# Nanobody variants against a Paenibacillus DUF6794 domain-containing protein

The starting design is a nanobody (VHH) that sits against a largely helical surface of a DUF6794 domain-containing protein from Paenibacillus. All complex structures described here are predictions, and every effect on binding is computed from them rather than measured.

Target sequence: MVNRKRFSSVEEAADHIIANDIDQSTRDHVLQLDRGELISLHFTLGMYVRNNYEVTITDDDPMFPTHPDDVSFKVLEEIHRKLKSDLYV

Starting design: EVQLLESGGGEVQPGGSLRLSCAASGFTISDDPMSWYRQAPGKQREWVSVIFTDGYIHYAESVKGRFTISRDNAKNTLYLQMSSLRAEDTAVYYCAKWDIGSRRVNLYWGQGTLVTVKP

The predicted pose of the binder on its target:
């Protein structure tokens, strides 16, 4: 597991995944979810993020680092936000 | 070529039972997470249940205790056993395949099968 791609921010990871990793069907599915429904992706796209990427959380507390589940969820929230923004442009 | 063909939908009275099937081709059903989703008229598509490759199963709270997901690897078929059906379960039901690969995620859908719960 030495080759996970690293991102310095949640935004950088979200941009990469939108641009490179997910197909239109996945984008459409994520787009139609409400924010409260994003937890439904925990076992699919969330797991993909956790398994493939190491994402730095700005100003994270080294004594109580952000849990990997929460890191991936932040990435999912950013993906969702960006997809919604493209609809309103 | 991945194909998912749902069947088993129909009309049923409240409290009734129905079993949905999803015949898979182009892949081995036990190799990928498989899910059921549903979409009621005028509403967005809602996740119902997932079965993972290792057999771990999870349900949406609204169906827990009433629906059972399963698969038959010999028939390459996914099932949704529905019981204690209610009017709010009326929807088109879709099976879905999450193709999670190295550096890509694809989501495949069936055409859907209609379930109508009427008095």

Residues are numbered sequentially along each chain, not by an antibody scheme. The binder's CDR3 supplies much of the interface. Its Trp98 rests against target Thr26, His29, Leu41 and Thr44, and its Ile100 against target Thr44 and Tyr48. Further along the loop, Val105 and Leu107 combine side-chain packing with backbone hydrogen bonds to the target stretch from Asp21 to Ser25. In CDR2, Phe52 and His58 meet target Phe43, while framework residues reach target Ser25, His29, Gln32, Asp34 and Ser40.

Each trial is made from and compared with the working design, the best variant up to that point.

## Trial 1: H58V

H58V leaves predicted affinity about level and is not kept. Valine lies against target Phe43 as histidine does, which suggests that this CDR2 contact does not depend on the imidazole ring. Elsewhere, binder Arg103 gains a hydrogen bond to target Asn52, without net benefit.

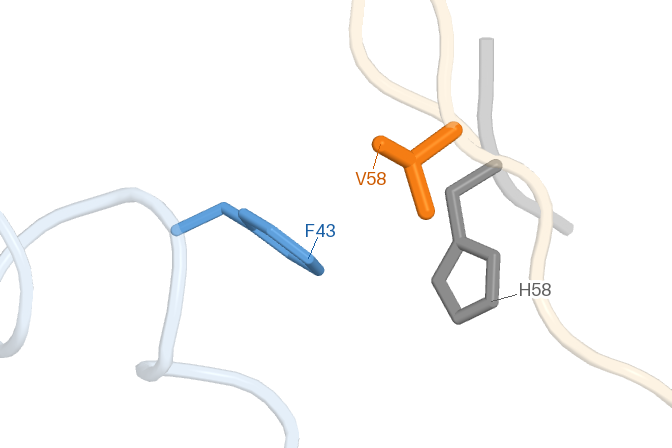
H58V beside target Phe43, with the old side chain in gray, the new one in orange and the target in blue. The close-ups each come from a single predicted structure, whose polar contacts are dashed; a bond that most other predictions lack is treated as absent in the text.

## Trial 2: H58D/W98N/L107N

H58D/W98N/L107N gives a large predicted loss, and the binder can no longer be placed reliably. The edits put a charge where the binder meets target Phe43 and replace two hydrophobic side chains around target Thr26 and His29 with small amides. Lost nonpolar packing is a plausible cause, though the edits cannot be separated.

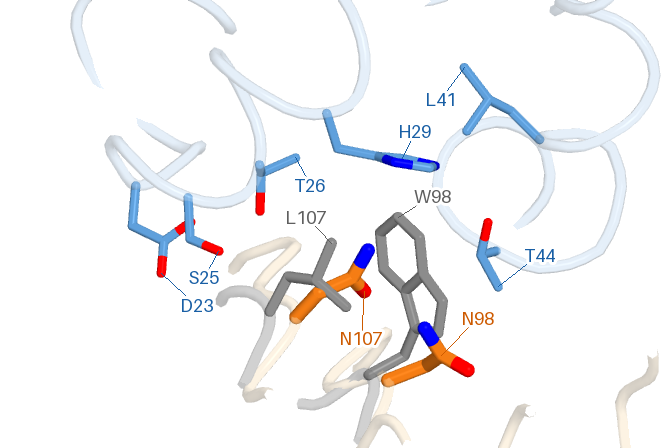
L107N and W98N laid onto the earlier design's pose, with target Asp23, Ser25, Thr26, His29, Leu41 and Thr44.

## Trial 3: Y56W/L107I

Y56W/L107I underperforms badly in silico and yields no dependable pose. Binder Tyr56 has no consistent contact in the working design, whereas its Leu107 fits against target Ser25, Thr26 and His29. Isoleucine branches closer to the backbone and might disturb that fit, but the bulkier tryptophan in CDR2 could also be responsible.

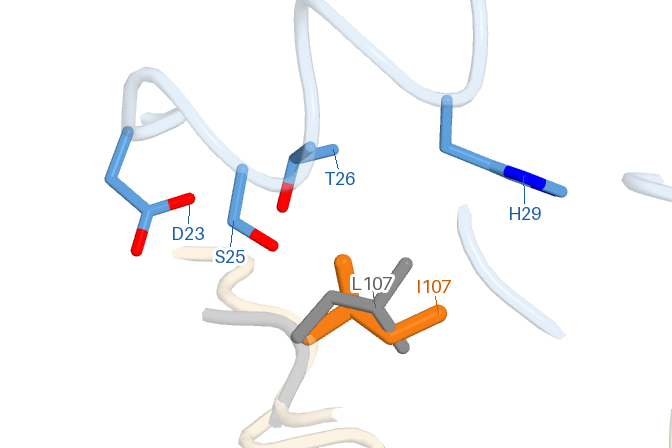
L107I with target Asp23, Ser25, Thr26 and His29.

## Trial 4: H58Y/W98I/N106G

With H58Y/W98I/N106G, predicted affinity falls steeply and the binding mode becomes uncertain. The binder gains a larger ring at its contact with target Phe43, but gives up the indole of Trp98 and the side chain that meets target Asp23. Either CDR3 edit could deprive the loop of support.

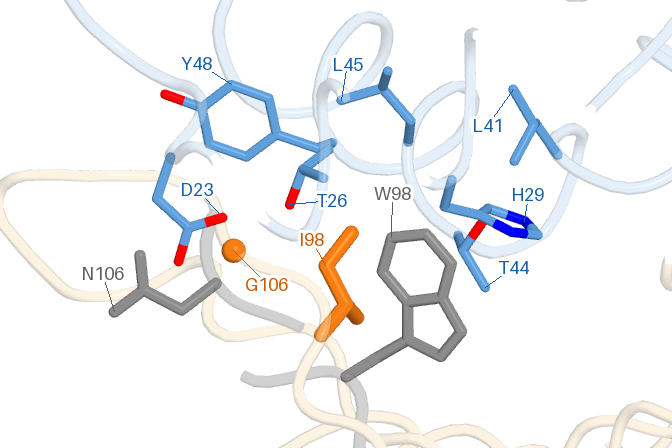
W98I and N106G amid target residues including Asp23, Thr26, His29, Leu41 and Thr44.

## Trial 5: W98S

W98S makes the modelled interaction much weaker, with no well-defined complex. This single edit isolates binder Trp98, whose broad ring system reaches from target Thr26 and His29 across to Leu41 and Thr44. Serine is presumably far too small to bridge that surface.

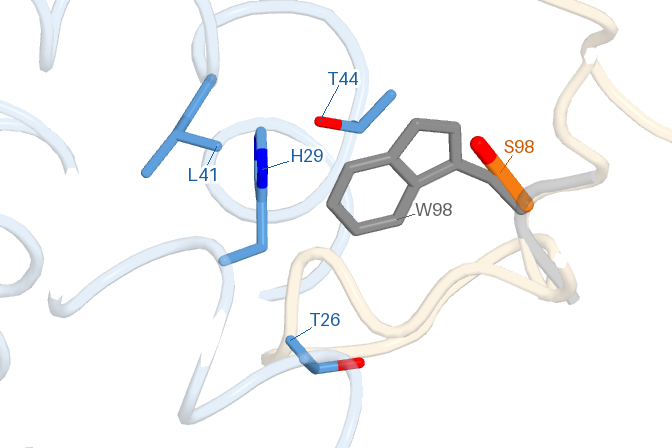
W98S laid onto the earlier design's pose, with target Thr26, His29, Leu41 and Thr44.

## Trial 6: S102G

S102G brings a large predicted gain and enters the working design. Serine at this CDR3 position has no stable contact, and glycine only grazes target Tyr48 and Asn52. The main changes are in its neighbours: binder Ile100 adds target Met47, and binder Val105 adds target Ile22. Binder Arg104 trades a hydrogen bond from its backbone to target Tyr48 for a bond to the backbone of target Asp21. Glycine allows backbone angles that other residues disfavor, which may let the loop settle more closely.

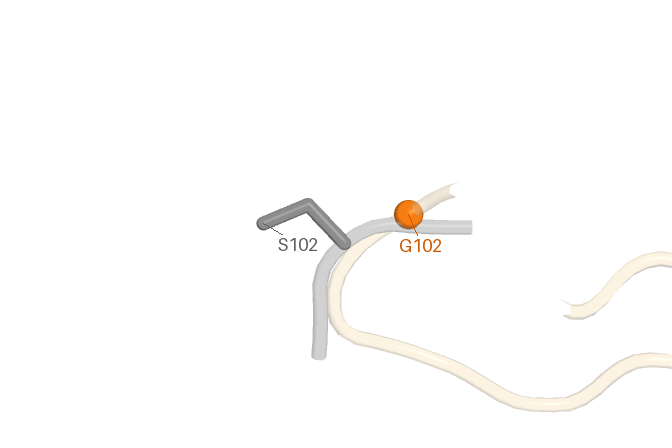
S102G, with no target residue near enough to be drawn.

## Trial 7: I100N/G102Q/L107H

Predicted affinity drops sharply with I100N/G102Q/L107H, and no trustworthy pose emerges. Binder Ile100, which covers target Thr44, Met47 and Tyr48, turns polar, as does binder Leu107. The favorable glycine is also removed, so any of these edits could contribute.

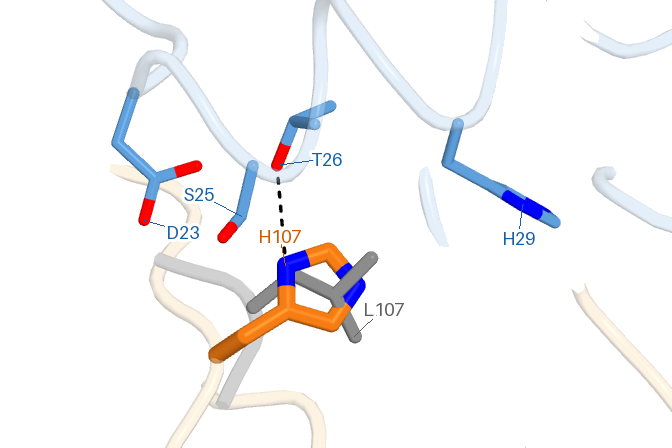
L107H with target Asp23, Ser25, Thr26 and His29.

## Trial 8: F52Y/R104V

F52Y/R104V performs much like the working design in silico and is not carried forward. Binder Tyr52 keeps the contacts that phenylalanine makes with target Phe43 and Met47. Binder Val104 replaces the hydrogen bond to target Asp21 with packing against Asp21 and Ile22, and framework Gln44 stops packing against target Gln32. Arginine therefore appears dispensable at position 104.

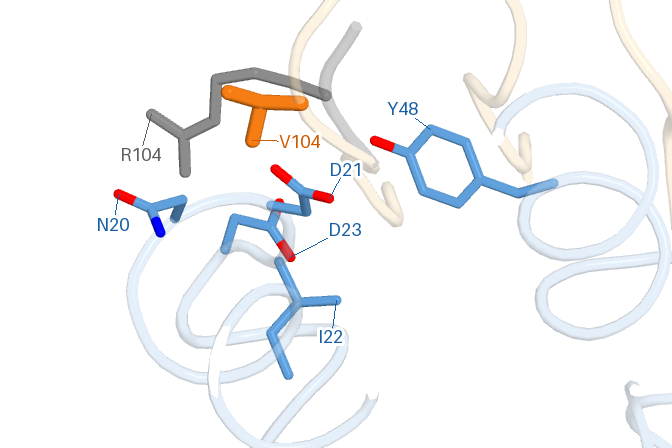
R104V with target Asn20, Asp21, Ile22, Asp23 and Tyr48.

## Trial 9: F52I/R103V/V105I

F52I/R103V/V105I strengthens the modelled interaction and becomes the working design. Binder Ile52 retains target Phe43 but loses Met47, and binder Val103 preserves the backbone hydrogen bond to target Tyr48. Binder Ile105 still pairs with the backbone of target Asp21 and Asp23, yet no longer contacts target Thr26 or Leu45. Framework contacts with target Gln32 and the bond from binder Arg104 to target Asp21 also go. These contact changes do not explain the gain.

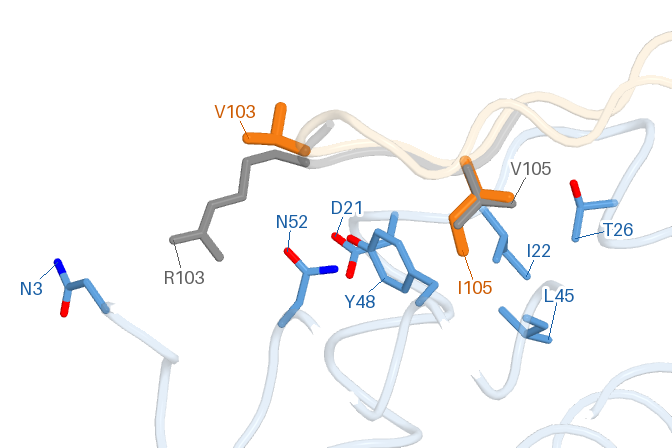
V105I and R103V amid target residues including Asp21, Ile22, Thr26, Leu45, Tyr48 and Asn52.

## Trial 10: V103R/I105V

With V103R/I105V, predicted affinity rises, and both reversions are kept. Binder Val105 recovers target Thr26 and Leu45, perhaps because the smaller side chain seats better, although the returning arginine may also contribute. Binder position 103 keeps its backbone bond to target Tyr48, while binder Arg104 loses a bond to the backbone of target Ile22. The working design now differs from that of trial 6 only by F52I, so that edit is favorable in its own right.

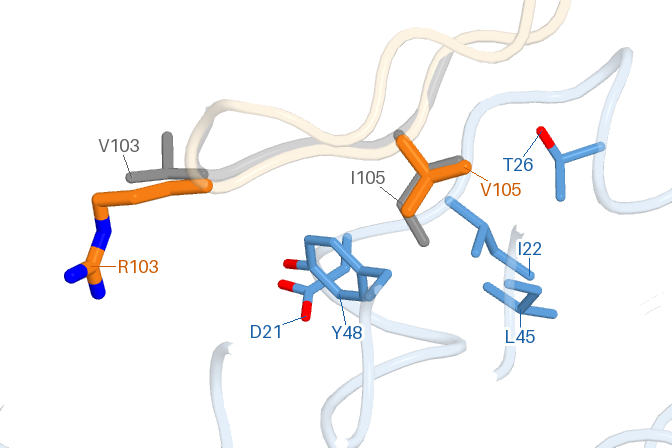
I105V and V103R with target Asp21, Ile22, Thr26, Leu45 and Tyr48.

## Trial 11: Y56N

Y56N is roughly neutral in silico and is not adopted. In the working design, binder Tyr56 leans on target Phe43, whereas asparagine makes no lasting contact. The tyrosine seems peripheral, possibly because other CDR2 side chains already surround that ring.

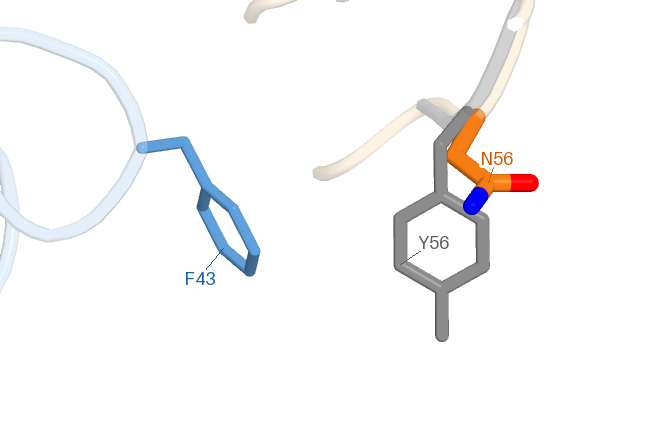
Y56N with target Phe43.

## Trial 12: W98M/N106G

W98M/N106G produces a large predicted loss. Binder Met98 touches target Thr44 and Leu45 but gives up Thr26, His29 and Leu41, suggesting that a flexible chain cannot stand in for a flat indole. Binder Gly106 only brushes target Asp23 and Thr26, and binder Val105 loses target Thr26. A new hydrogen bond from framework Tyr37 to target His29 does not compensate.

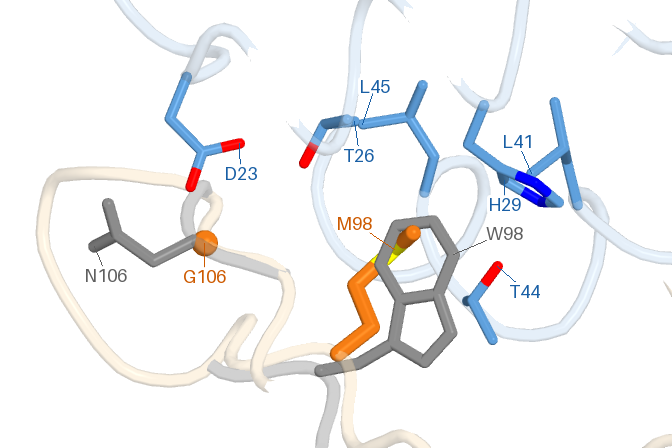
W98M and N106G with target Asp23, Thr26, His29, Leu41, Thr44 and Leu45.

## Trial 13: V105Q

The modelled interaction gets far weaker with V105Q, leaving the binder without a reliable placement. Binder Val105 sits among target Ile22, Thr26, Leu45 and Tyr48. A longer, polar glutamine probably fits this mostly hydrophobic site poorly and may disrupt the adjoining backbone pairing.

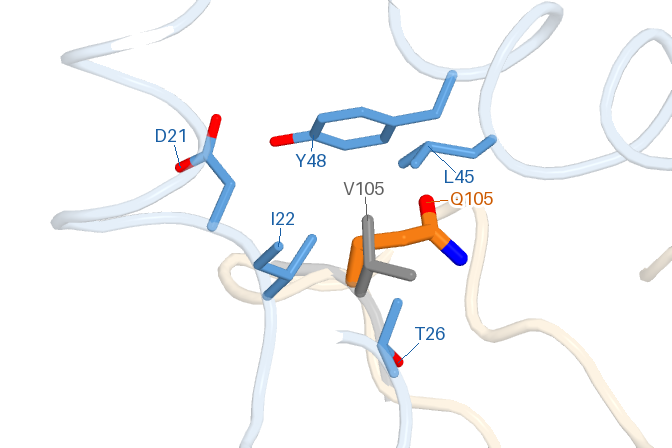
V105Q with target Asp21, Ile22, Thr26, Leu45 and Tyr48.

## Trial 14: W98I

W98I underperforms by a wide margin in silico. Of the tryptophan's contacts, isoleucine keeps only target Thr44, while framework Tyr37 again gains a hydrogen bond to target His29. Hydrophobicity without the reach of the indole appears insufficient.

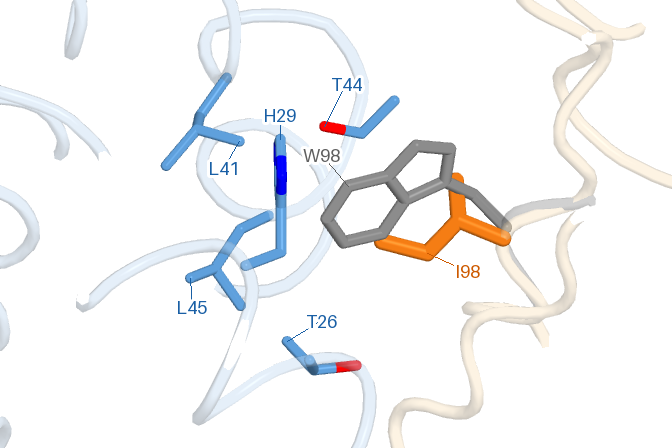
W98I with target Thr26, His29, Leu41, Thr44 and Leu45.

## Trial 15: W98K/R103Y/R104I

For W98K/R103Y/R104I, the predicted loss is large and the pose is unresolved. Lysine puts a charge where binder Trp98 covers target Leu41 and its neighbours. Given the single edits at position 98, this is the likeliest cause, but replacing both arginines may add to it.

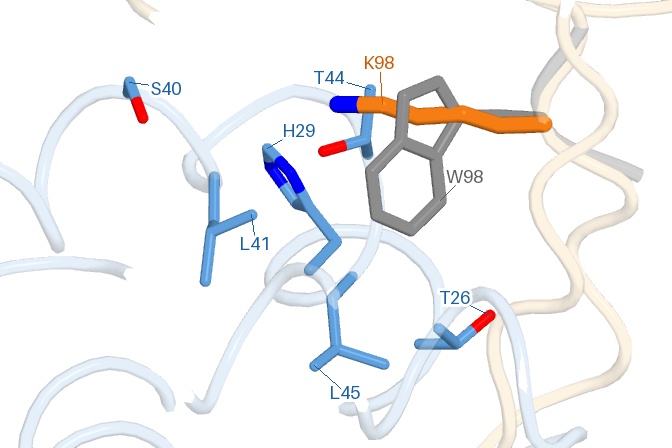
W98K laid onto the earlier design's pose, with target Thr26, His29, Ser40, Leu41, Thr44 and Leu45.

## Trial 16: W98M/V105L

W98M/V105L greatly lowers predicted affinity, and no convincing complex forms in the model. Both CDR3 positions stay hydrophobic but change shape, one facing target His29 and Leu41, the other target Ile22 and Tyr48. Losing the indole could suffice, so the effect of leucine remains unknown.

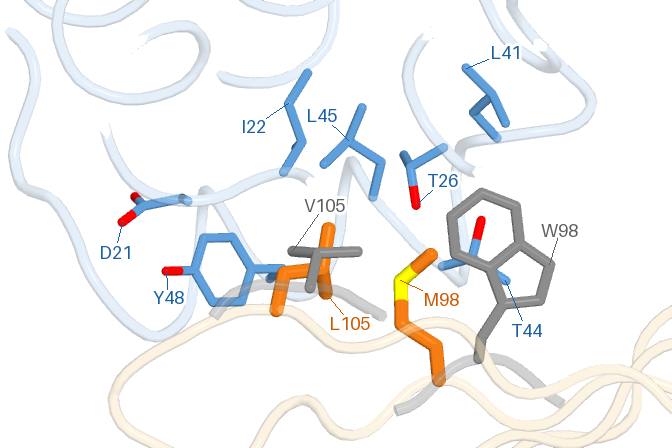
V105L and W98M amid target residues including Ile22, Thr26, Leu41, Thr44, Leu45 and Tyr48.

## Trial 17: W98Y/R103W

W98Y/R103W weakens the modelled interaction severely. Binder Tyr98 contacts target His29 and Thr44 and hydrogen-bonds to the histidine, but misses target Thr26 and Leu41. Binder Trp103 keeps the backbone bond to target Tyr48 and adds packing against target Asn52 and Tyr53. The smaller ring at position 98 probably costs more than these additions return, though neither edit is isolated.

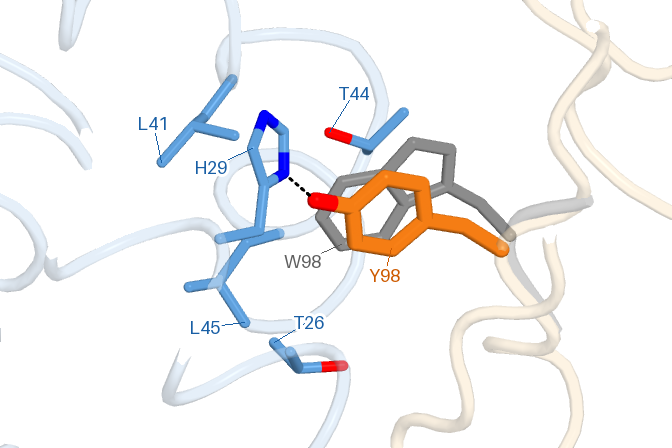
W98Y with target Thr26, His29, Leu41, Thr44 and Leu45.

## The final design and what the target favors

The best design overall comes from trial 10. It carries F52I/S102G and far outperforms the start in silico, with a confidently predicted interface.

Final design: EVQLLESGGGEVQPGGSLRLSCAASGFTISDDPMSWYRQAPGKQREWVSVIITDGYIHYAESVKGRFTISRDNAKNTLYLQMSSLRAEDTAVYYCAKWDIGGRRVNLYWGQGTLVTVKP

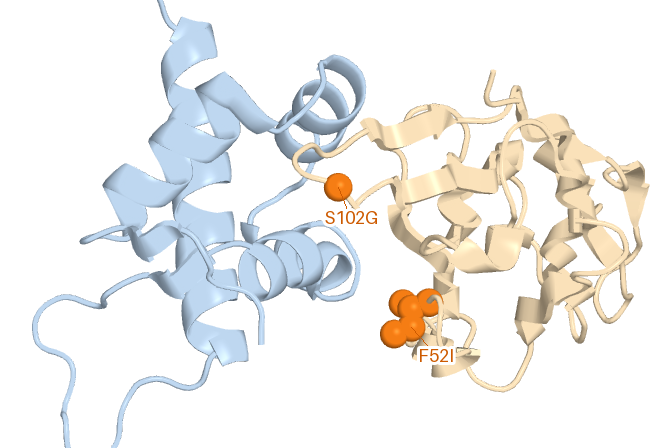
The whole final complex, with the target in pale blue, the binder in pale orange and the F52I and S102G edits as orange spheres.

The predictions favor a binder anchored by CDR3, with tryptophan at position 98 spanning target Thr26, His29, Leu41 and Thr44. They favor a compact valine at 105, packed among target Ile22, Leu45 and Tyr48 while its backbone pairs with target Asp21 and Asp23. Glycine is preferred to serine at 102, apparently for the sake of loop shape. Binder Ile100 and Leu107 supply hydrophobic packing worth retaining, although neither is tested alone.

Beside target Phe43, the predictions prefer isoleucine to phenylalanine at binder position 52, and positions 56, 58 and 104 tolerate some change. The edits they most clearly disfavor are smaller side chains at binder position 98, even hydrophobic ones, and a longer, polar side chain at 105.